# Tuning a minibinder for an RNA polymerase alpha subunit domain

The target is an RNA polymerase alpha subunit C-terminal domain-containing protein from Planctomycetota.

Target sequence: MALYRVLKSLTTGHQPGDIVSGDRFESRVLAALVKVRAISEVRPPPLSELPGWEARAEKLREIGVVTVRDFLEADDDKVRELFNYKRTSTVAKWKTEAEKWVRAGPGKSRK

Starting binder: SRDEIKEIAKKVIDKLEEILKSSGKISSERRRQILAFMEALQDILSGGGDASEEEVRSVIDSALDFLDEVR

The two are predicted to dock like this:
């Protein structure tokens, strides 16, 4: 479902940068937290929404990479190490693939 | 005004705290919603620096509606 990035430390123990699922809260609670800048909706498509990317997305989430934008900005070596590759060429290929999905539009709010 | 909005936010926080303390029957889900809403209201009291007056007023209106539901 929709994902949100925590922007401010929350009393529930969440820290800035954490990712929380929007289905844990009522929509008006989410709206309130967004309006005060405590959380921000993850607007570029989550990687989990790309066809065939469920496993990659799950693993990338371990280093705080959730959206296509996060992935394109991520350090290639960090991603390579996460997946135990010797070279970054596979990561570069994945970034090209992810960019194509964003340009093609998975049919969801690209804004 | 922002001062009037903060006064309302404080009153709503106080009432939500009363609900949390006096009701042993609140589900863990409902408690989570109350605590999260109080988080937003507390941010407003602490200055809420980035939120516009319209956004702050919207949060207050929503919080009042929420309070009526959880009573």

Every structure and binding outcome here is a computational prediction, not a measurement.

## 1. Positions 39, 40, 50 and 69

The binder's E39 touches target L10 and hydrogen-bonds to T11, A40 rests on A32 and V36, D50 grazes R37, and E69 pairs with R28. Is swapping E to R at position 39, A to E at 40, D to E at 50 and E to D at 69 a good idea?

A bad one: predicted binding drops sharply, and no reliable pose emerges. Burying E40's charge against nonpolar target residues may contribute. The starting design remains the parent, the best so far.

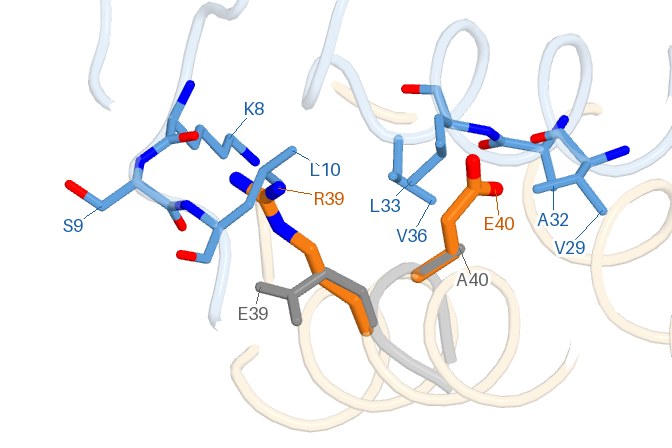
A40E and E39R, laid onto the parent's pose near target L10, A32 and V36, with old side chains gray, new ones orange and target residues blue. These views use one predicted model apiece and draw its polar contacts as dashes; the description keeps to bonds found in a majority of the models.

## 2. Positions 43, 61 and 65

Binder D43 forms a salt bridge with target K8 and touches V36, D61 has no steady contact, and D65 brushes R28. After D to W at position 43, D to N at 61 and D to S at 65, how well does it bind?

Probably far less well. W43 lies against target K8 and V36, and S65 hydrogen-bonds to R28, but removing three negative charges may weaken attraction to this positively charged surface.

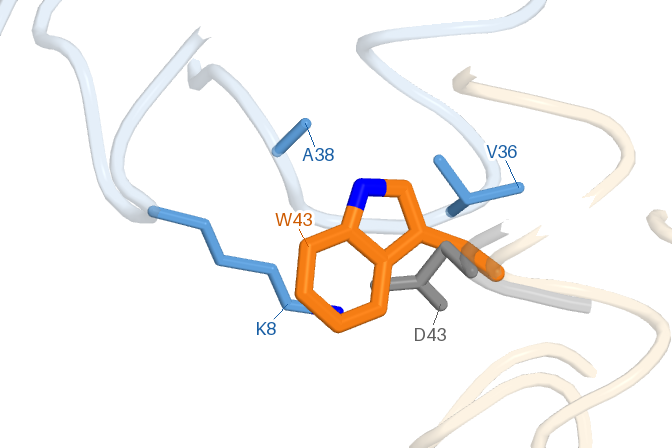
D43W beside target K8, V36 and A38.

## 3. Positions 32, 33 and 43

Binder R32 and Q33 both touch target F25 and hydrogen-bond to the nearby backbone, while D43 pairs with K8. Do R to T at position 32, Q to S at 33 and D to W at 43 improve affinity?

No, predicted affinity is much poorer, and the binder's placement is uncertain. Short threonine and serine may fail to reach the target around R24 and F25.

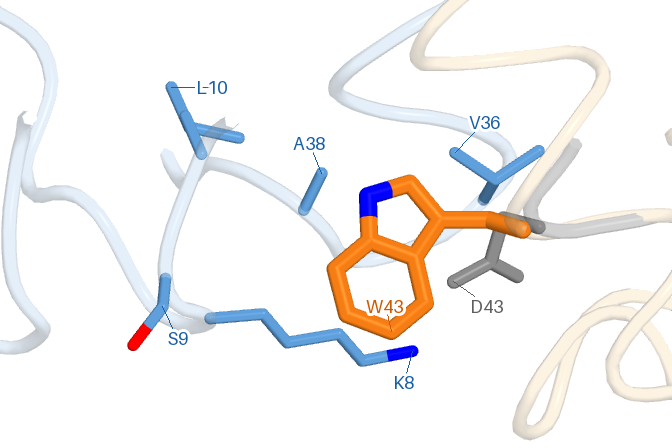
D43W with target K8, L10, V36 and A38.

## 4. Positions 39, 42 and 43

Binder E39 meets target L10 and T11, Q42 has no steady partner, and D43 meets K8 and V36. Good idea or bad: E to Q at position 39, Q to N at 42 and D to W at 43?

Good idea: predicted affinity rises, and this variant becomes the parent, with all three swaps carried forward. Q39 hydrogen-bonds to the backbone of target S9 and T11, while W43 covers K8, V36 and A38. Unlike glutamate, glutamine can donate hydrogen bonds, which may suit this loop. W43 also appears in two losing variants, so the combination seems to matter.

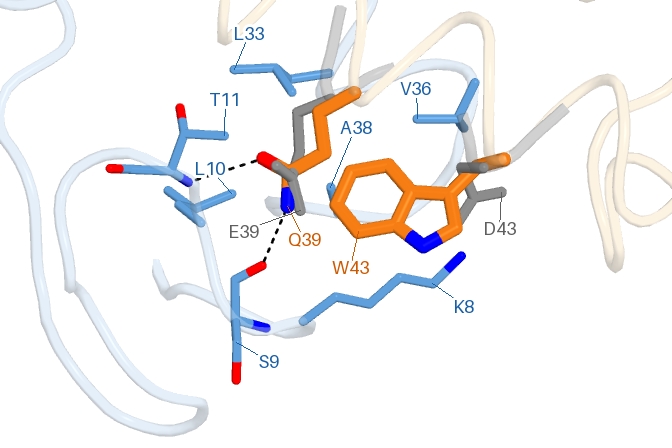
E39Q and D43W near target K8, S9, T11, V36 and A38.

## 5. Positions 13, 40 and 59

Binder I13 has no steady target contact, A40 touches target A32 and V36, and V59 touches A32 and K35. How does binding fare after I to V at position 13, A to I at 40 and V to A at 59?

Probably much worse. I40 adds target L33, but A59 loses K35 and binder Q33 loses its hydrogen bonds to the target backbone. Shrinking residues 13 and 59 may loosen the binder's helical bundle.

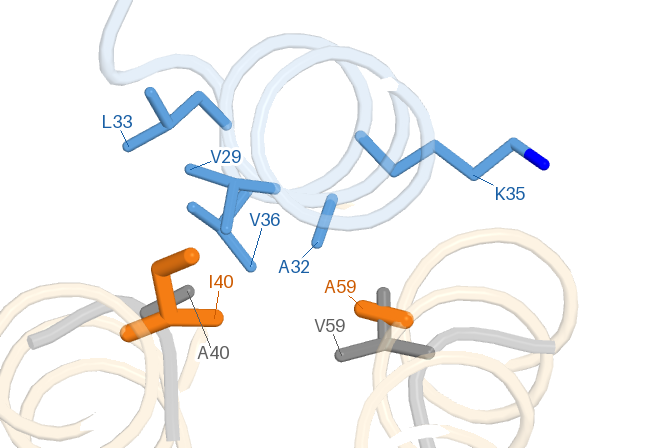
A40I and V59A facing target A32, L33, K35 and V36.

## 6. Positions 33, 36, 43 and 59

Binder Q33 bonds to the backbone of target R24 and E26, A36 touches F25, W43 covers K8, V36 and A38, and V59 meets A32 and K35. Do Q to W at position 33, A to H at 36, W to Q at 43 and V to L at 59 raise affinity?

No, computed affinity falls steeply. H36 reaches more of the target, and Q43 hydrogen-bonds to K8, but W33 drops the backbone bonds. Q43 no longer reaches target A38 and binder I44 leaves V36, so weaker nonpolar packing there is a plausible cause.

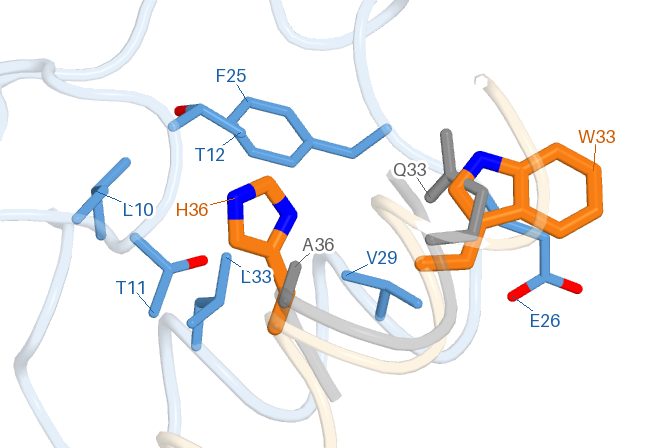
A36H and Q33W near target T12, F25, E26, V29 and L33.

## 7. Positions 32, 33, 43 and 66

In the parent, R32 touches target T12, Q33 meets R24 through E26, W43 covers K8, V36 and A38, and F66 lies against R28. Are R to Y at position 32, Q to F at 33, W to L at 43 and F to L at 66 a good idea?

No, modelled binding collapses, leaving no trustworthy pose. Leucine may be a poor substitute for the broad rings at 43 and 66.

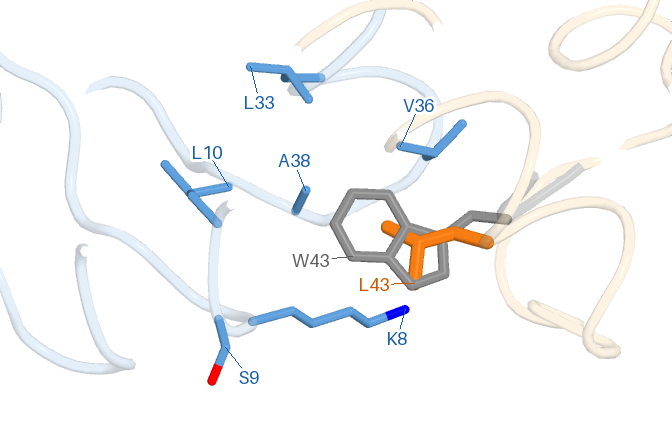
W43L near target K8, V36 and A38.

## 8. Positions 36, 39 and 59

Binder A36 touches target F25, Q39 bonds to the S9 and T11 backbone, and V59 meets A32 and K35. After A to S at position 36, Q to M at 39 and V to I at 59, how well does it bind?

Probably far less well, with no dependable placement. Methionine cannot reproduce glutamine's hydrogen bonds, and serine puts a hydroxyl beside a nonpolar ring. Either could hurt.

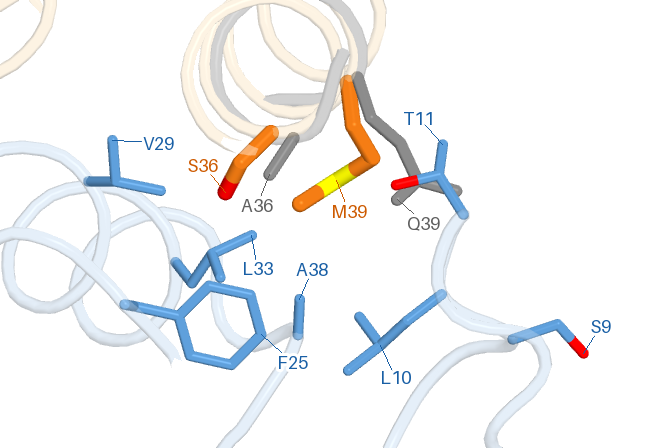
Q39M and A36S, laid onto the parent's pose near target S9, T11 and F25.

## 9. Positions 33, 36 and 43

Binder Q33 bonds to the target's R24 and E26 backbone, A36 touches F25, and W43 covers K8, V36 and A38. Do Q to D at position 33, A to L at 36 and W to F at 43 beat the parent?

No, predicted affinity is about equal, and the parent stays. F43 keeps tryptophan's partners, D33 touches only target V29, and L36 spreads across T12, F25, V29 and L33. That extra packing may offset the lost hydrogen bonds.

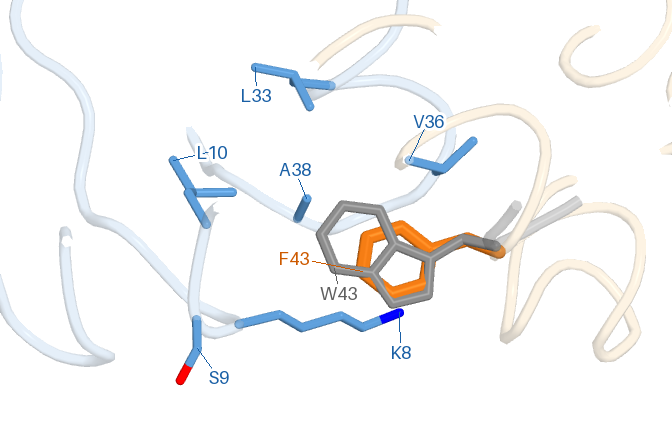
W43F beside target K8, V36 and A38.

## 10. Positions 35, 36 and 66

Binder L35 touches target T11, A36 touches F25, and F66 touches R28. Good idea or bad: L to G at position 35, A to P at 36 and F to G at 66?

Bad: predicted binding plunges, and no convincing complex forms. Glycine offers no side chain for packing, and both glycine and proline tend to destabilize helices like these.

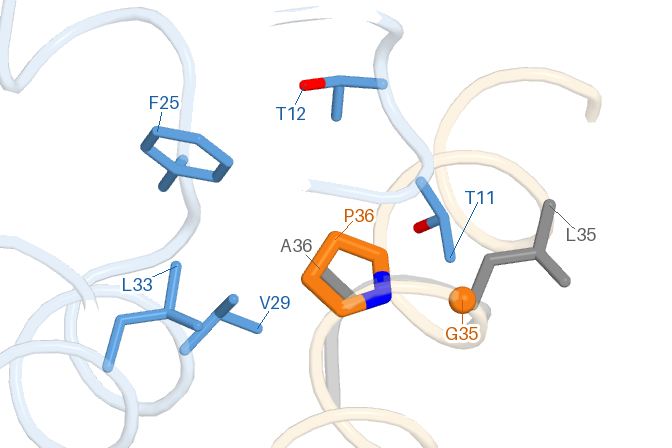
A36P and L35G near target T11 and F25.

## 11. Positions 40, 50, 55 and 65

Binder A40 rests on target A32 and V36, D50 grazes R37, and E55 and D65 form salt bridges with R37 and R28. Where does binding stand after A to K at position 40, D to N at 50, E to R at 55 and D to N at 65?

Probably far lower, with the pose unresolved. Every swap makes the binder more positive opposite a positive surface, and K40 would put a charge in a nonpolar patch.

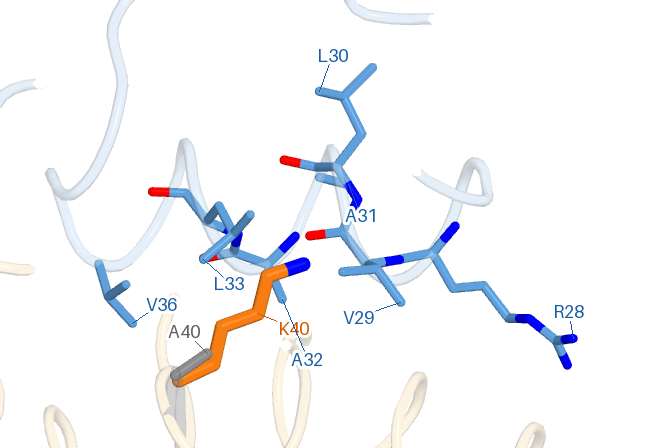
A40K, laid onto the parent's pose near target A32, L33 and V36.

## 12. Positions 36, 37, 50 and 69

Binder A36 touches target F25, F37 lies across R28, V29 and A32, D50 brushes R37, and E69 pairs with R28. Do A to D at position 36, F to Y at 37, D to N at 50 and E to L at 69 improve affinity?

No, expected affinity is much poorer, and the model finds no firm pose. Burying aspartate's charge and tyrosine's hydroxyl could be costly, as could losing the salt bridge.

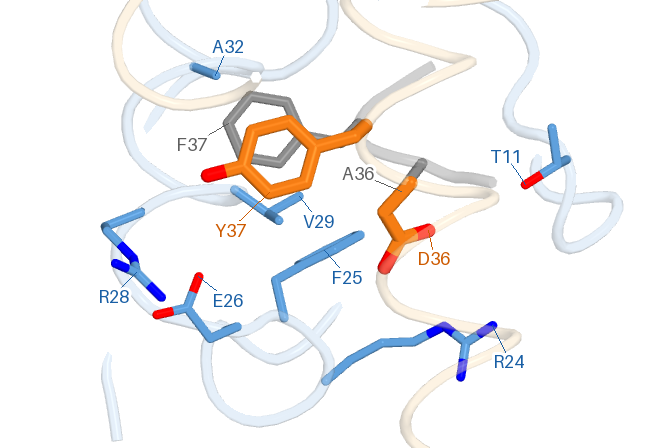
F37Y and A36D near target F25, R28, V29 and A32.

## 13. Positions 33, 55 and 58

Binder Q33 bonds to the target's R24 and E26 backbone, E55 pairs with R37, and S58 hydrogen-bonds to K35. Is it wise to swap Q to M at position 33, E to K at 55 and S to T at 58?

It seems not: predicted binding drops heavily, without a credible pose. K55 would face target K35 and R37, likely turning attraction into repulsion.

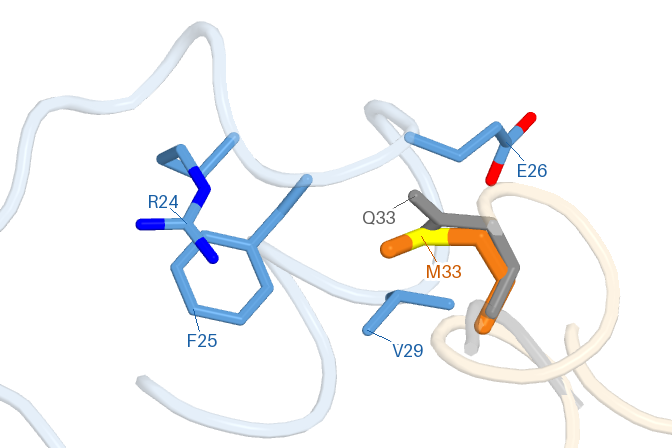
Q33M beside target R24, F25 and E26.

## 14. Positions 36, 50, 65 and 69

Binder A36 touches target F25, D50 grazes R37, and both D65 and E69 pair with R28. After A to R at position 36, D to N at 50, D to L at 65 and E to S at 69, how well does it bind?

Probably far less well, and its position is unclear. Target R28 would lose both acidic partners, while a long, charged arginine may fit badly against F25.

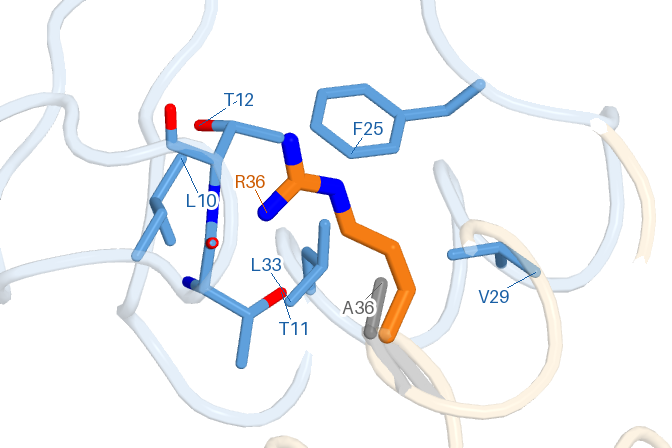
A36R, laid onto the parent's pose near target T12, F25, V29 and L33.

## 15. Positions 55, 65 and 69

Binder E55 forms a salt bridge with target R37, as D65 and E69 do with R28. Do E to Q at position 55, D to W at 65 and E to A at 69 strengthen binding?

No, computed binding is much weaker, with no settled pose. Neutral side chains cannot form these salt bridges, suggesting that the acids matter collectively.

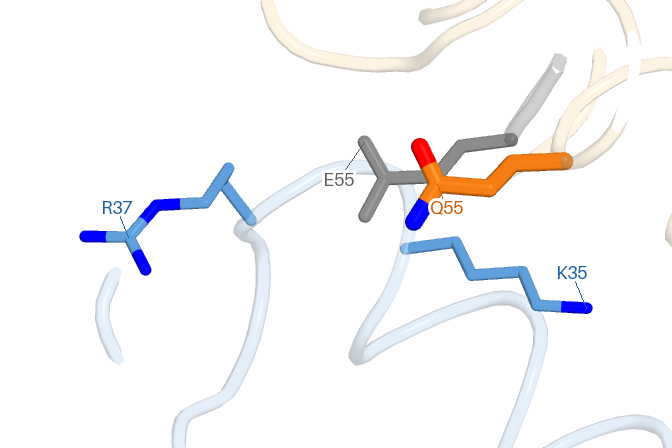
E55Q beside target K35 and R37.

## 16. Positions 36, 50, 59 and 66

Binder A36 touches target F25, D50 brushes R37, V59 meets A32 and K35, and F66 lies against R28. Good idea or bad: A to G at position 36, D to N at 50, V to M at 59 and F to Y at 66?

Bad: predicted binding falls a long way, and no reliable complex appears. Glycine may loosen the helix and methionine may crowd the interface, but no contacts are available to settle it.

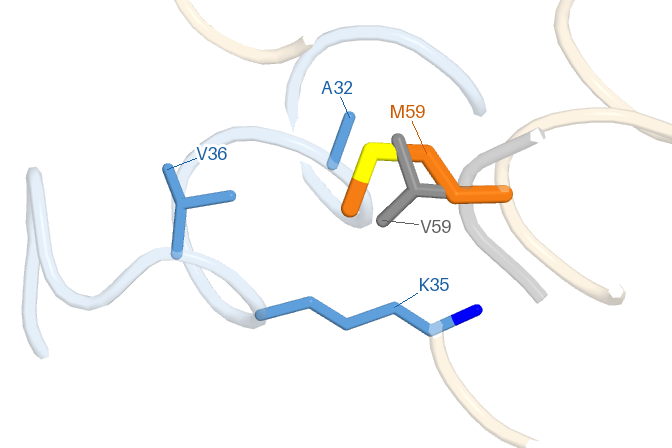
V59M facing target A32, K35 and V36.

## 17. Positions 35, 37, 39 and 69

Binder L35 touches target T11, F37 covers R28, V29 and A32, Q39 bonds to the S9 and T11 backbone, and E69 pairs with R28. How does binding fare after L to F at position 35, F to Y at 37, Q to L at 39 and E to Y at 69?

Probably far worse, with no secure placement. Leucine at 39 cannot make the side-chain hydrogen bonds, nor tyrosine at 69 the salt bridge, and both losses may count.

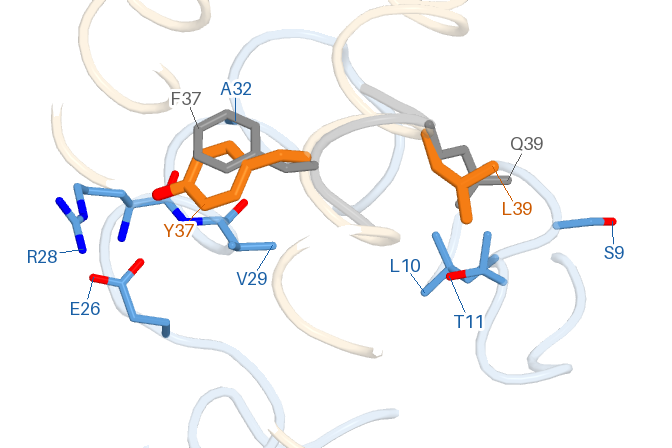
Q39L and F37Y, laid onto the parent's pose near target S9, T11, R28 and V29.

## 18. Positions 22, 36, 40 and 51

Binder S22 has no steady contact, A36 touches target F25, A40 rests on A32 and V36, and A51 grazes K35 and R37. Do S to N at position 22, A to L at 36, A to I at 40 and A to Y at 51 improve affinity?

Yes, predicted affinity is better, and all four swaps are kept. L36 adds target T12 and V29, and I40 adds L33. Y51 lies against V36 and R37 and hydrogen-bonds to K8 and the V36 backbone, while N22 stays off the interface. Fuller packing likely helps, but L36 and I40 each appear earlier without a gain, so no single swap earns the credit.

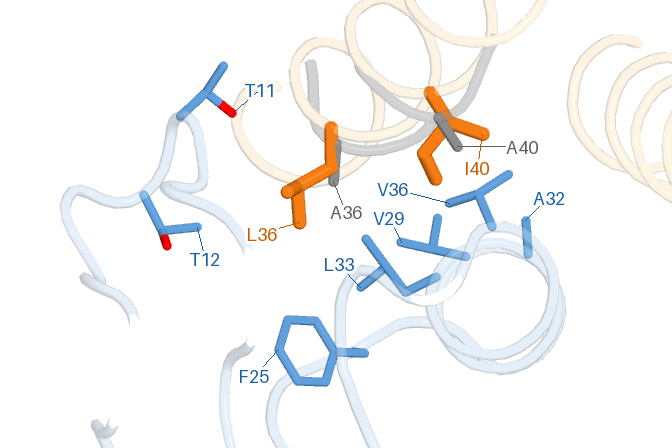
A36L and A40I against target T12, F25, V29, A32, L33 and V36.

## What does this target want from a binder?

Variant 18, which builds on variant 4, is the best overall. It is predicted to bind far better than the starting design, with a confidently modelled interface.

Final binder: SRDEIKEIAKKVIDKLEEILKNSGKISSERRRQILLFMQILNWILSGGGDYSEEEVRSVIDSALDFLDEVR

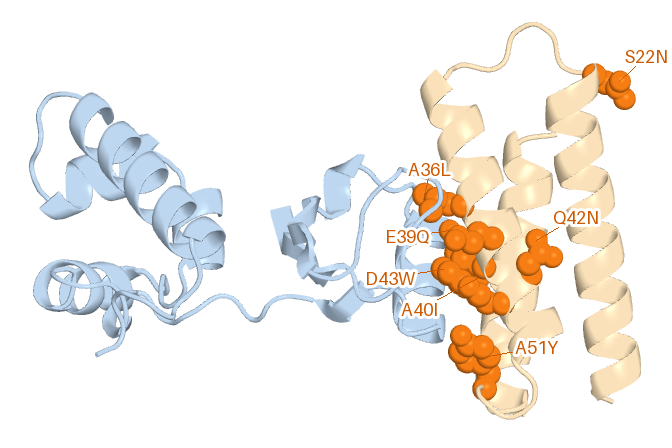
The whole final complex, with the target pale blue, the binder pale orange and side chains that differ from the start as orange spheres.

The predictions favor a nonpolar center on the binder's second helix. Binder L36, F37, I40 and I44 cover the target patch formed by F25, V29, A32, L33 and V36. An aromatic ring at binder position 43 suits target K8, V36 and A38, and the loop's Y51 offers both a ring and a hydroxyl nearby. On the third helix, V59 and F66 lean on target K35 and R28.

Around that center, the models favor glutamine at binder position 39 for the target's S9 and T11 backbone. Binder Q33 plays a similar role at R24 and E26, though it appears more replaceable. Acids at binder positions 55, 65 and 69 seem worth keeping near target R37 and R28, although only E55 holds a salt bridge in the final model.

The predictions disfavor charges at binder positions 36 and 40, tyrosine at 37, nonpolar replacements at 39, glycine or proline in the contacting helices, and stripping acids from the third helix. Every variant combines several swaps, so these preferences are inferences about combinations.